A tryptophan on a strand of the target, flanked by a proline and a threonine, is the landmark of this site, which also takes in a nearby phenylalanine and a stretch of loop. The target is a pyocin knob domain-containing protein from Corynebacterium, possibly just one domain of it, and the binder is a nanobody. Every structure and binding verdict here comes from computation, not experiment.

Target sequence: MALRKIGGPVTELGSEDLNTITRTGVYVQPRNRDAKNAANYPISRAGLLEVHTLGVFTFQRYTAYESNGIFTRSYYNYRDVWEPWTRILTE

Starting nanobody: QVQLQESGGGLVQAGDSLRLSCAASGRTDDIYGMGWFRQAPGKEREFVAGIYWSGGTTHYADFVKGRFTISRDNVKNTVYLQMNSLKPEDTAVYYCAASLYNLLLRRKENYNYWGQGTQVTVSS

Structure prediction before any mutation:
Amino acid sequence: MALRKIGGPVTELGSEDLNTITRTGVYVQPRNRDAKNAANYPISRAGLLEVHTLGVFTFQRYTAYESNGIFTRSYYNYRDVWEPWTRILTE
Amino acid sequence: QVQLQESGGGLVQAGDSLRLSCAASGRTDDIYGMGWFRQAPGKEREFVAGIYWSGGTTHYADFVKGRFTISRDNVKNTVYLQMNSLKPEDTAVYYCAASLYNLLLRRKENYNYWGQGTQVTVSS
């Protein structure tokens, strides 16, 4: 990777609602069951969550393991609501 | 894999009611939602109604105007479309679809699995 590791060690997720994960960093959901049961995941699969907060915007990218998809969404402070998840087309 | 089978289509007269069923089988545990779409000859497949599995929230296309109701039977893994006050312009092949994604249900691109379709014909 061309960039240095951001935010130090990767943080492990459990049952947290992804709407609450707004600190810049890299997070791992290692368990399908937790992804299924926790709120606001784009798919019921383990995966990697990347979070970037830039001023009034928070961006999330979720990469589901085993090529089950890549999903993005954003939060804009002034509207106080997350946009729906969008799946990135791989073609 | 999820397999979807529609049933309940047919020929009816304007003003009649019809109930479509869609049975889901296979690996259904991860379904986030299901929807109904329709396609008339020469037209694009269009959203009719959708239902999220958790909470049962429903969404309808504007042309439905309260005439159709989507519902589900959690035990049977079946989704229904109750169509009342049918009009000739409702004539189409109706498709059931299922999504493994927590995404907007009105967009056809968000669905992983599709049924074979059932014909609804409404005569004047």
């Amino acid at each position: 990777m061309a960039l240095r590791k951001i935010g130090g060690p990767v943080t492990e997720l459990g049952s947290e609602d992804l709407n609450t994960i707004t600190r810049t960093g890299v997070y791992v959901q290692p368990r399908n069951r937790d992804a299924k049961n926790a709120a606001n995941y784009p798919i019921s699969r383990a995966g990697l969550l990347e979070v970037h907060t830039l001023g009034v915007f928070t961006f999330q990218r979720y990469t589901a393991y085993e090529s089950n998809g890549i999903f993005t969404r954003s939060y804009y402070n002034y509207r106080d609501v997350w946009e729906p998840w969008t799946r990135i087309l791989t073609e | 894999q999820v397999q979807l089978q529609e049933s309940g289509g047919g020929l009816v007269q304007a003003g009649d009611s019809l109930r479509l069923s869609c049975a889901a089988s296979g690996r259904t545990d991860d379904i986030y939602g299901m929807g109904w779409f329709r396609q008339a000859p020469g037209k694009e497949r269009e959203f009719v109604a959708g239902i999220y599995w958790s909470g049962g929230t429903t969404h309808y296309a504007d042309f439905v105007k309260g005439r159709f109701t989507i519902s589900r039977d959690n035990v049977k893994n079946t989704v229904y479309l109750q169509m009342n006050s049918l009009k000739p312009e409702d004539t189409a092949v109706y498709y059931c679809a299922a999504s493994l994604y927590n995404l907007l249900l009105r967009r056809k691109e968000n669905y992983n699995y599709w049924g074979q379709g059932t014909q609804v014909t409404v005569s004047s």

Numbering runs sequentially along each chain, not by an antibody scheme. In the starting binder's CDR3, Leu103 lies against target Phe71, Trp85, Thr86 and Arg87, while Tyr101 meets target Ile43, Phe71 and Arg87. From CDR1, Asp30 and Tyr32 reach the target between Ile43 and Arg45. Each trial modifies the template, meaning the best design so far, and is compared with it.

## Trial 1: D30E/L103Y

Introduced into the binder, D30E/L103Y gives a predicted affinity that is compromised. In the template, Asp30 forms a salt bridge with target Arg45, and Leu103 fits against the patch around target Trp85. Glutamate keeps the charge, so the bulkier tyrosine is the likelier problem, though the variant has no reliable pose to confirm it.

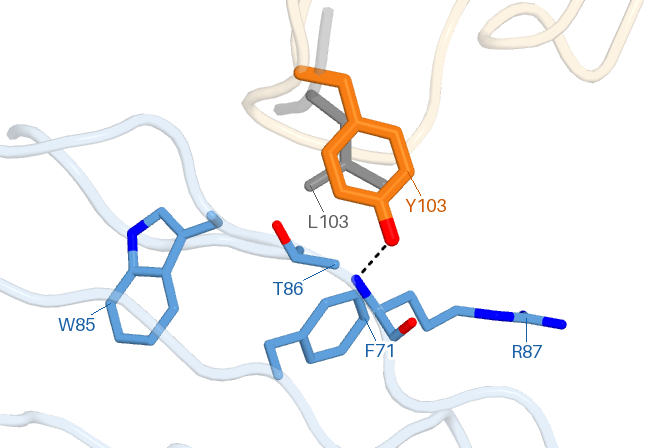
L103Y beside target Phe71, Trp85, Thr86 and Arg87, with the old side chain gray, the new one orange and target residues blue. Throughout, dashed lines are the polar contacts of just the one model drawn; the text counts only contacts that most of the models share.

## Trial 2: Y32R/N102Q

Consider Y32R/N102Q. Relative to the template, the modelled affinity is raised. Binder Arg32 keeps the tyrosine's contact with target Ile43 and its hydrogen bond to Ser44. It also rests on target Tyr41 and hydrogen bonds to the backbone of Ala35, Lys36 and Tyr41, a natural job for a long side chain tipped with donors.

Binder Gln102 trades a hydrogen bond to the target's Tyr41 backbone for one to Asn40, retaining the packing and backbone pairing with Pro42. Elsewhere, binder Asp29 gains contact with target Lys36, and binder Glu109 loses its backbone hydrogen bond to target Arg87. The arginine network is an appealing explanation, but neither substitution is tested alone. Both enter the template.

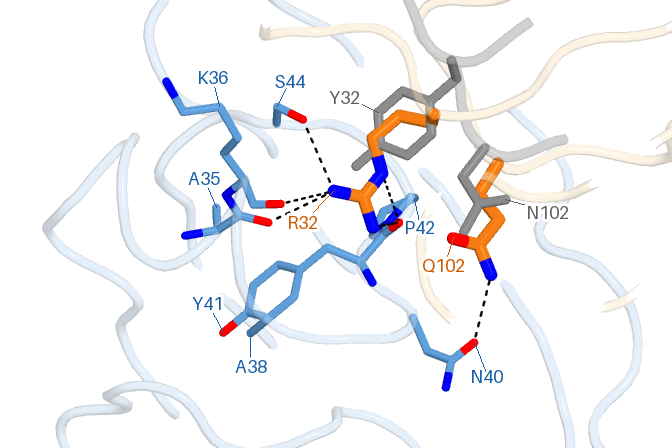
Y32R and N102Q with target Ala35, Lys36, Asn40, Tyr41, Pro42 and Ser44.

## Trial 3: Y52N/S54Q/Y101S

Relative to the template, Y52N/S54Q/Y101S is predicted to strongly disfavor complex formation. Binder Tyr52 only grazes target Pro84, and binder Ser54 sits against target Ala39. Tyr101 does more, covering target Ile43, Phe71 and Arg87 and hydrogen bonding to that arginine. Serine cannot span this surface, which may account for much of the loss.

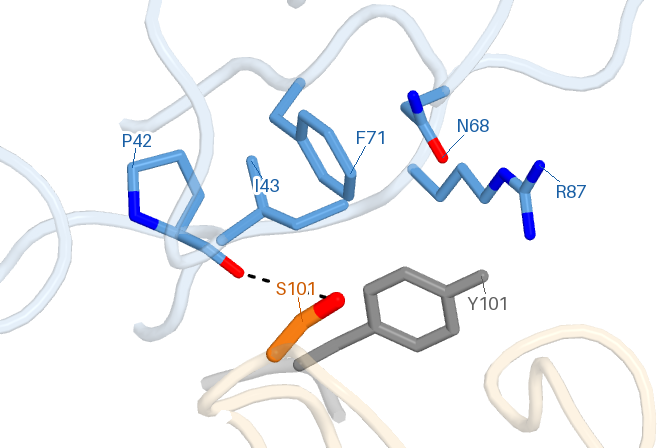
Y101S with target Pro42, Ile43, Asn68, Phe71 and Arg87.

## Trial 4: D29E/D30Y

Next is D29E/D30Y. Predicted call: it reduces binding. The template's Asp29 and Asp30 pair with target Lys36 and Arg45, respectively. Lengthening one acid and replacing the other with a neutral ring could disturb this basic edge of the site, but the new side chains cannot be placed with confidence.

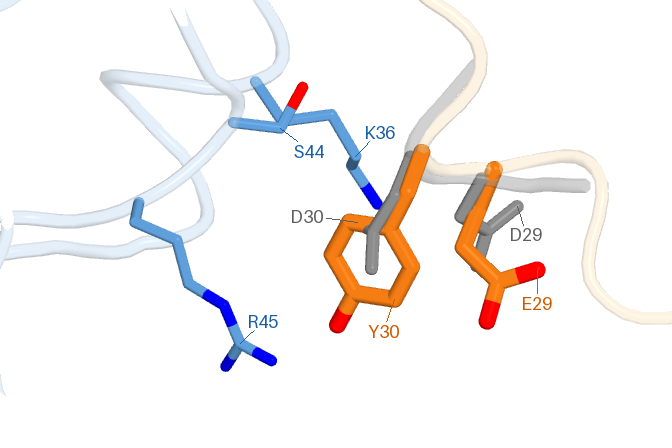
D29E and D30Y near target Lys36, Ser44 and Arg45.

## Trial 5: D29S/Y52F/L103Y

The binder is modified through D29S/Y52F/L103Y, and its computed affinity falls steeply. Serine removes the charge facing target Lys36, and phenylalanine drops a hydroxyl at the rim. Tyrosine at binder position 103 again accompanies a loss, suggesting that the surface around target Trp85 accommodates leucine better than a long, rigid ring.

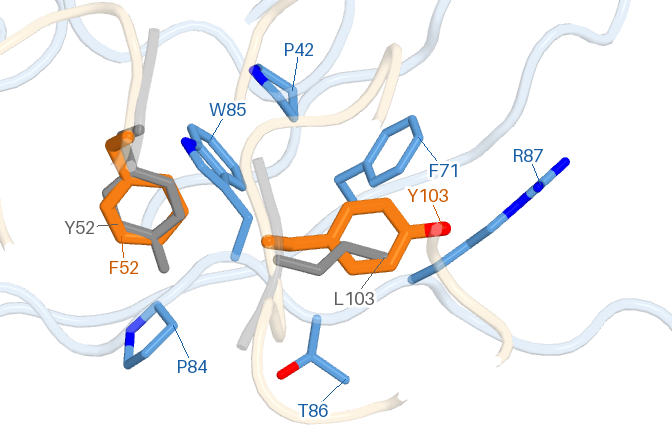
L103Y and Y52F with target Phe71, Pro84, Trp85, Thr86 and Arg87.

## Trial 6: D29Y/D30N/L104I

Introducing D29Y/D30N/L104I leaves the expected affinity badly compromised. The acids facing target Lys36 and Arg45 both become neutral, while binder Leu104, which leans on target Pro84, becomes beta-branched. Either lost charge or altered shape could be responsible, and there is no dependable model of the complex to separate them.

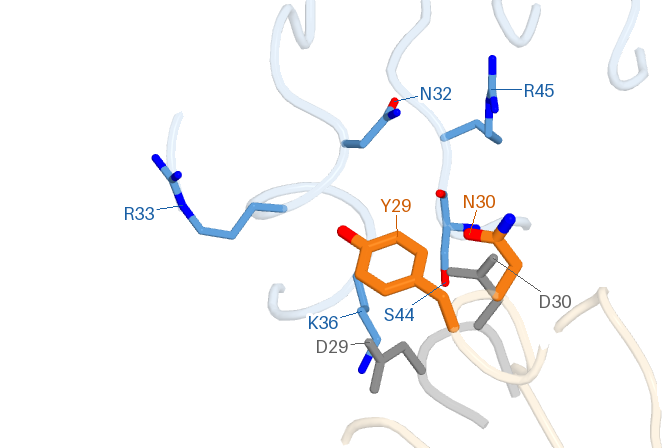
D29Y and D30N near target Arg33, Lys36, Ser44 and Arg45.

## Trial 7: D29W/R32L

Take D29W/R32L. Against the template, predicted affinity is lowered. A leucine side chain cannot donate the hydrogen bonds that binder Arg32 makes to the target backbone, and tryptophan cannot form a salt bridge with target Lys36. Added hydrophobic bulk appears to be a poor exchange for those polar contacts.

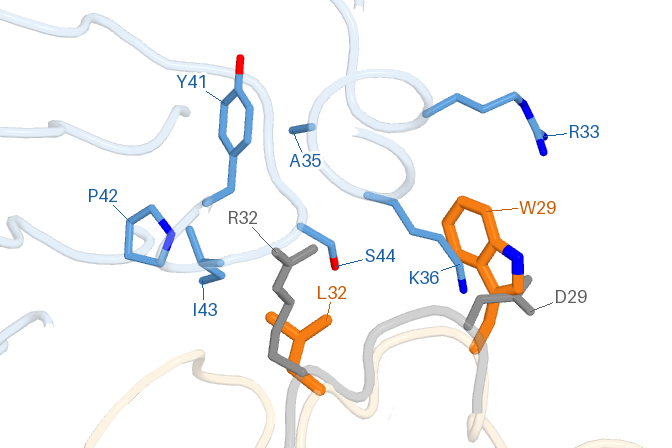
R32L and D29W with target Ala35, Lys36, Tyr41, Ile43 and Ser44.

## Trial 8: R32Y/Y52E

In the modelling, R32Y/Y52E seems to disfavor complex formation heavily. Binder position 32 reverts to tyrosine, which in the starting design lacks arginine's bonds to the target backbone. Glutamate also puts a charge near nonpolar target Pro84, so the reversion may not be the whole cause.

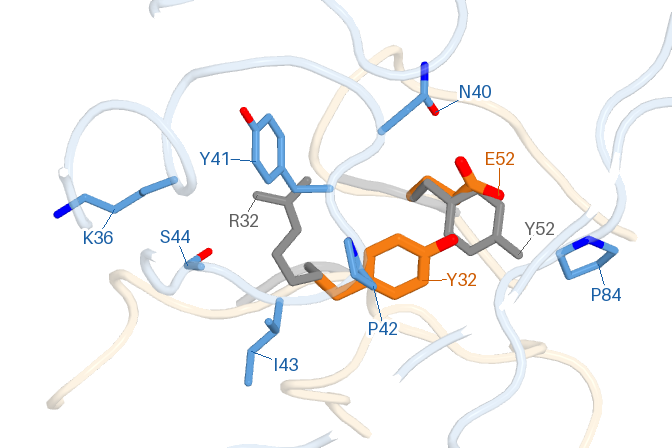
R32Y and Y52E, laid onto the template's pose, with target Lys36, Tyr41, Ile43, Ser44 and Pro84.

## Trial 9: D29W/Y101E/L104V

For D29W/Y101E/L104V, the predicted call is greatly reduced binding. Glutamate at binder position 101 might look like a partner for target Arg87, but it gives up the ring that covers target Ile43 and Phe71. Losing the acid opposite target Lys36 and shortening the side chain on target Pro84 may add to the cost.

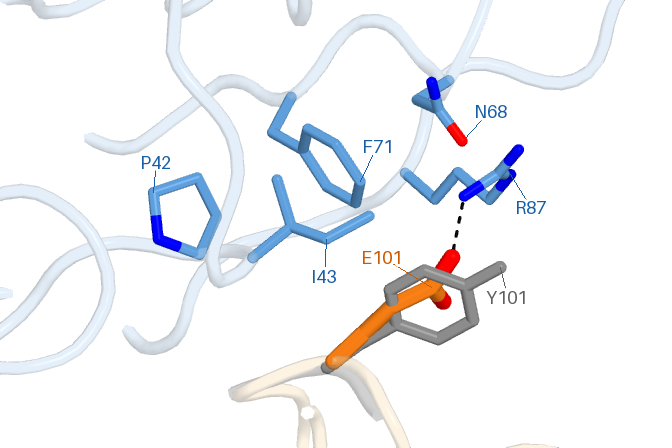
Y101E beside target Ile43, Asn68, Phe71 and Arg87.

## Trial 10: D29R/Y101I/L104I

With D29R/Y101I/L104I in the binder, modelled affinity falls sharply. Isoleucine keeps position 101 hydrophobic but offers neither a flat face nor a hydroxyl for target Arg87. Binder Arg29 also brings a like charge toward target Lys36. Both are plausible penalties, although no trustworthy pose emerges.

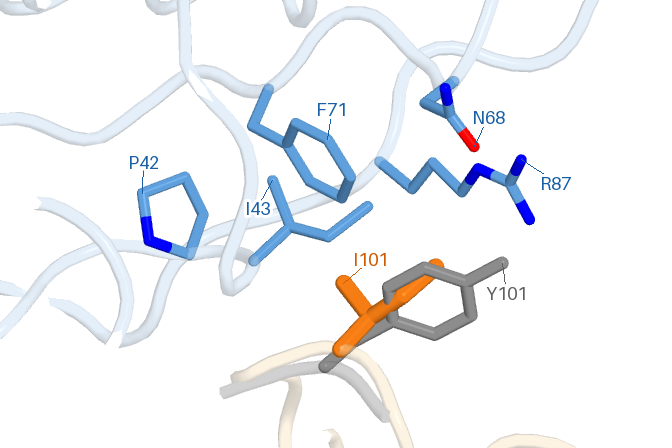
Y101I, overlaid on the template's pose, with target Ile43, Phe71 and Arg87.

## Trial 11: R32H/Y101F

Put into the binder, R32H/Y101F gives a severely compromised predicted affinity. Histidine is probably too short to reproduce arginine's reach to target Ala35, Lys36 and Tyr41. Phenylalanine preserves the ring but cannot hydrogen bond to target Arg87. Since the substitutions come together, the value of that hydroxyl remains unknown.

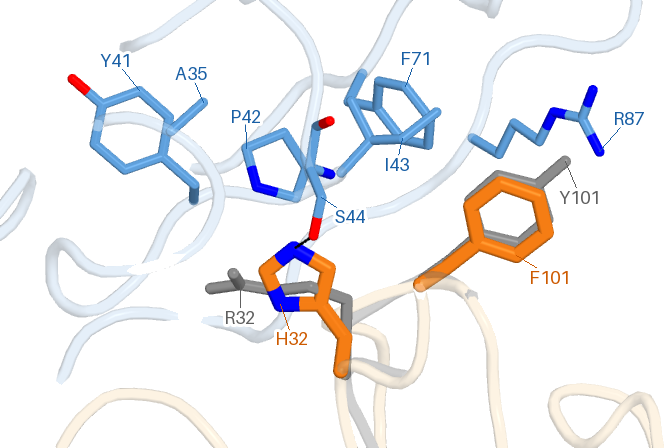
R32H and Y101F with target Ala35, Tyr41, Ile43, Phe71 and Arg87.

## Trial 12: D30P/L104I

Consider D30P/L104I. Computed affinity is lowered by a wide margin. Binder Asp30 touches target Ser44 and pairs with Arg45, whereas proline has no charge and restricts the backbone, possibly reshaping CDR1. Isoleucine may also fit target Pro84 less comfortably than leucine does.

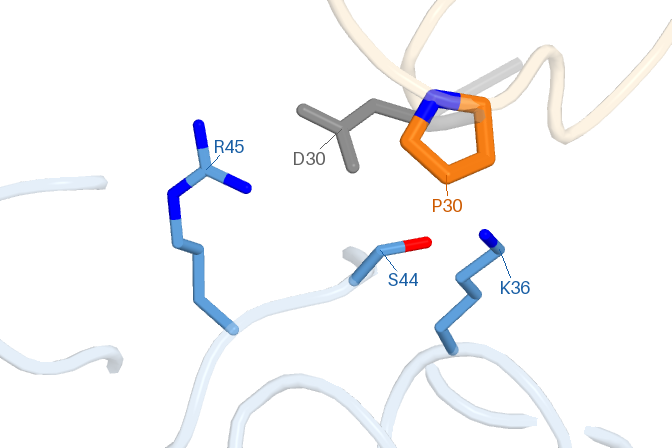
D30P near target Lys36, Ser44 and Arg45.

## Trial 13: Y52M/L100I

Compared with the template, Y52M/L100I is expected to strongly disfavor complex formation. Binder Tyr52 merely brushes target Pro84, as binder Leu100 does target Pro42 and Ile43, so the contacts do not explain so large a drop. These residues might instead support the nanobody's own loop structure.

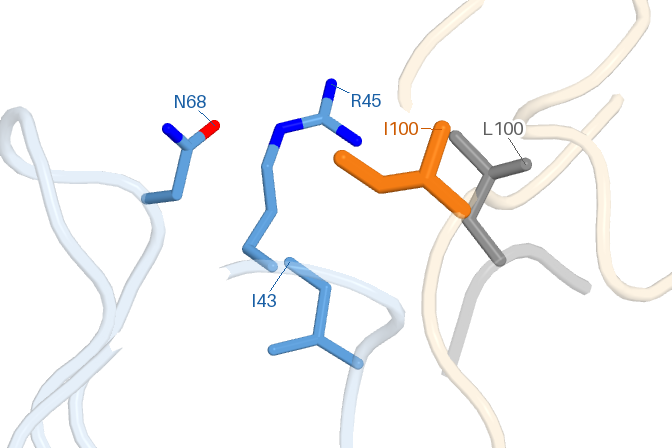
L100I with target Ile43, Arg45 and Asn68.

## Trial 14: D30Q/R32L

Now D30Q/R32L. Predicted call: it cuts binding substantially. Glutamine neutralizes the partner of target Arg45, and leucine removes the donors that engage the target backbone and Ser44. This fits the other replacements of binder Arg32, all of which accompany losses.

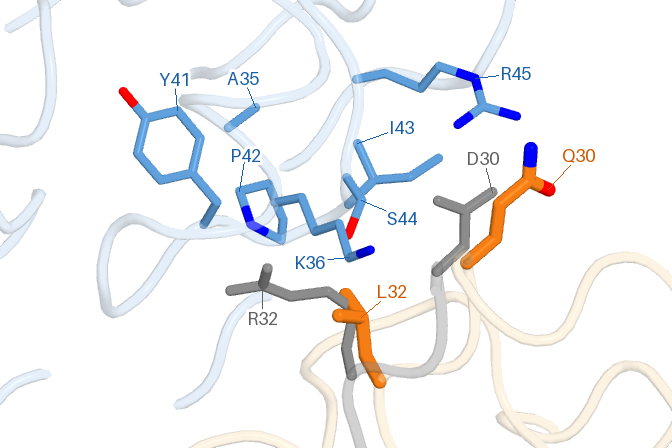
R32L and D30Q with target Ala35, Lys36, Tyr41, Ser44 and Arg45.

## Trial 15: L103V/L104I

The binder is altered through L103V/L104I, and its predicted affinity falls a long way. The template's leucines together cover target Phe71 and the run from Pro84 to Arg87. Valine has less reach, and both replacements branch close to the backbone, so shape seems to matter here beyond hydrophobicity.

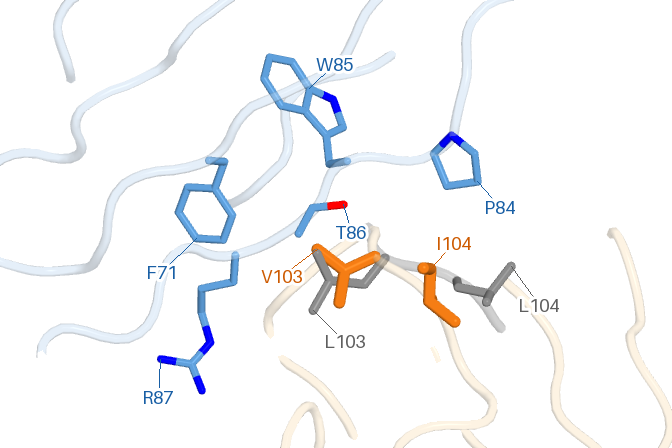
L103V and L104I against target Phe71 and Pro84 through Arg87.

## Trial 16: Y52W/S54D

Introduced into CDR2, Y52W/S54D gives a modelled affinity that is heavily compromised. The original residues make only modest contact, with target Pro84 and Ala39, respectively. A larger ring might crowd its neighbors, or aspartate might be costly to shield from water, but the contacts offer no clear answer.

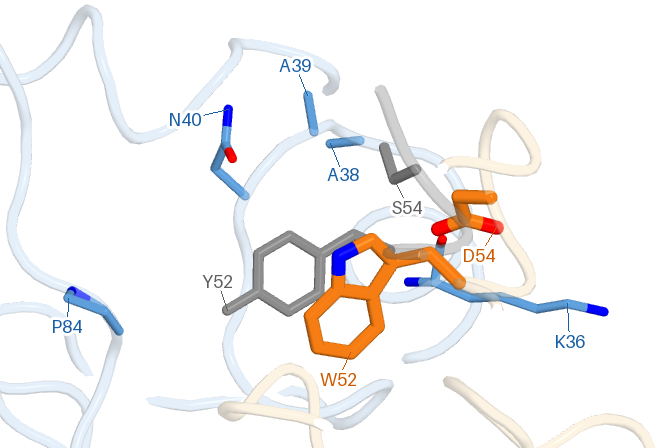
S54D and Y52W with target Ala38, Ala39, Asn40 and Pro84.

## Trial 17: D30E/L104N

Take D30E/L104N. Relative to the template, expected affinity is raised. Binder Glu30 keeps the contact with target Ser44 and the salt bridge to Arg45, and binder Asn104 still rests on target Pro84. With the same partners, the gain has no obvious source, though position 104 evidently need not be hydrophobic. The result also strengthens the suspicion that L103Y is the liability in trial 1. Both substitutions are carried forward.

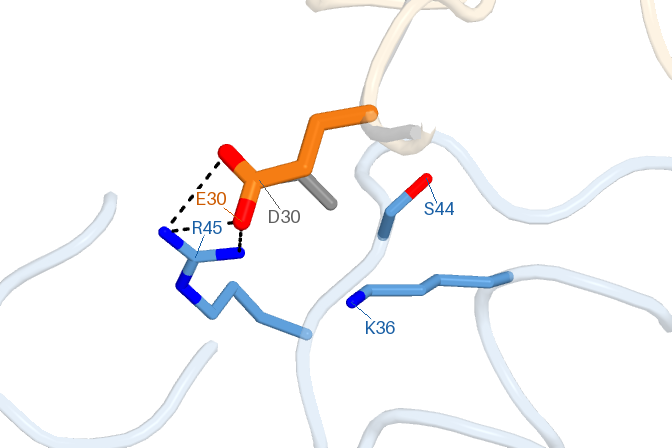
D30E beside target Lys36, Ser44 and Arg45.

## Trial 18: E30Q/S54G/L100K

Against the updated template, E30Q/S54G/L100K is computed to disfavor complex formation. Binder Gln30 loses the salt bridge to target Arg45 and only skims Ser44, and the bridge from binder Asp29 to target Lys36 goes too. Binder Gly54 shifts its faint contacts from target Ala38 and Ala39 to Ala39 and Asn40. Binder Lys100 still grazes target Pro42 and Ile43, but no longer Ser44. Weaker CDR1 contact is a possible cause, though it is not isolated.

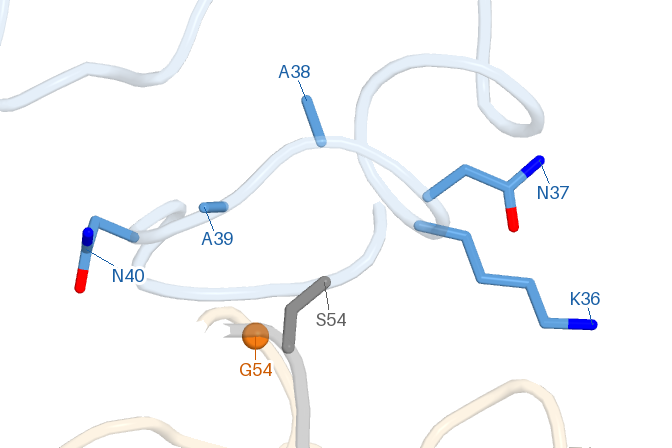
S54G alongside target Lys36 through Asn40.

## Trial 19: S54G/L100K/L105Y

For S54G/L100K/L105Y, the predicted call is enhanced binding. Binder Gly54 lightly touches target Lys36 through Ala39, and binder Lys100 skims target Pro42 and Ile43. Tyr105, like the leucine it replaces, has no persistent contact with the target. The salt bridges from binder Asp29 and Glu30 both disappear, so their loss alone is unlikely to explain trial 18.

This variant differs from that one only in keeping Glu30 and adding Tyr105, and either could matter. The contacts do not explain the gain, although an indirect effect on CDR3 shape is conceivable. All three substitutions are kept.

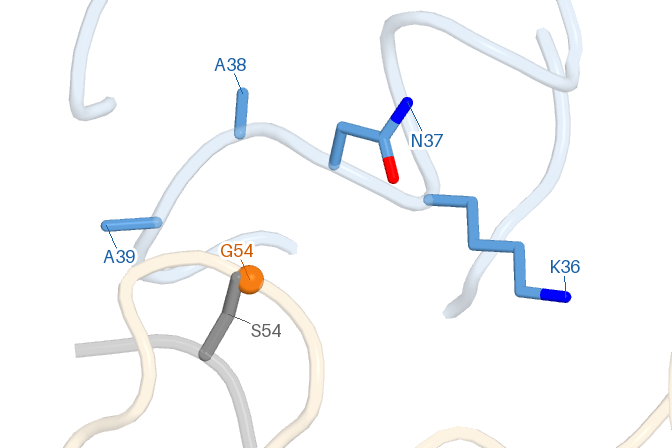
S54G alongside target Lys36, Asn37, Ala38 and Ala39.

## The resulting design

The best design overall comes from trial 19 and carries D30E/Y32R/S54G/L100K/N102Q/L104N/L105Y. Its predicted binding is far better than that of the starting nanobody, and its interface is modelled with moderate confidence.

Final sequence: QVQLQESGGGLVQAGDSLRLSCAASGRTDEIRGMGWFRQAPGKEREFVAGIYWGGGTTHYADFVKGRFTISRDNVKNTVYLQMNSLKPEDTAVYYCAASKYQLNYRRKENYNYWGQGTQVTVSS

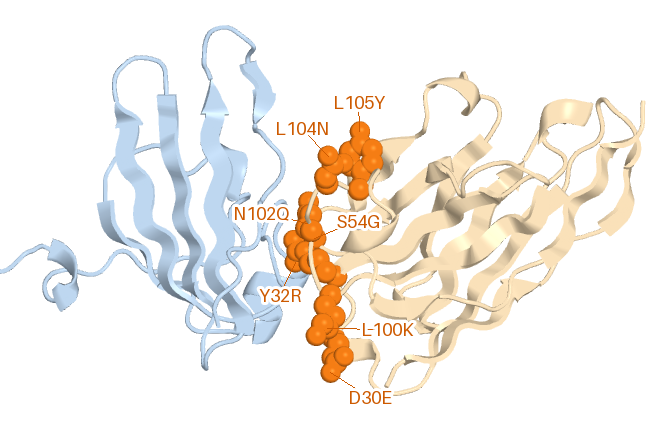
The final complex, with the target pale blue, the binder pale orange and side chains that differ from the start as orange spheres.

The predictions favor a binder that hydrogen bonds to the target between Ala35 and Ser44 while covering the surface around Phe71 and Trp85. For the first job, they favor a long donor, arginine, at binder position 32, together with glutamine at 102 to engage target Asn40 and Pro42. For the second, they favor tyrosine at 101 across target Ile43, Phe71 and Arg87, and leucine at 103. A small polar asparagine at 104 serves against target Pro84. Glutamate at binder position 30 is worth keeping, although its salt bridge is absent from the final model.

Every trial combines substitutions, so the warnings are inferences. The predictions argue against replacing binder Arg32 or Tyr101, enlarging or shortening Leu103, placing a beta-branched residue at 104, and removing the acid at 30. They also favor leaving binder Asp29 and Tyr52 alone, since every variant that changes either fares worse, even though neither is among the final interface's main contacts.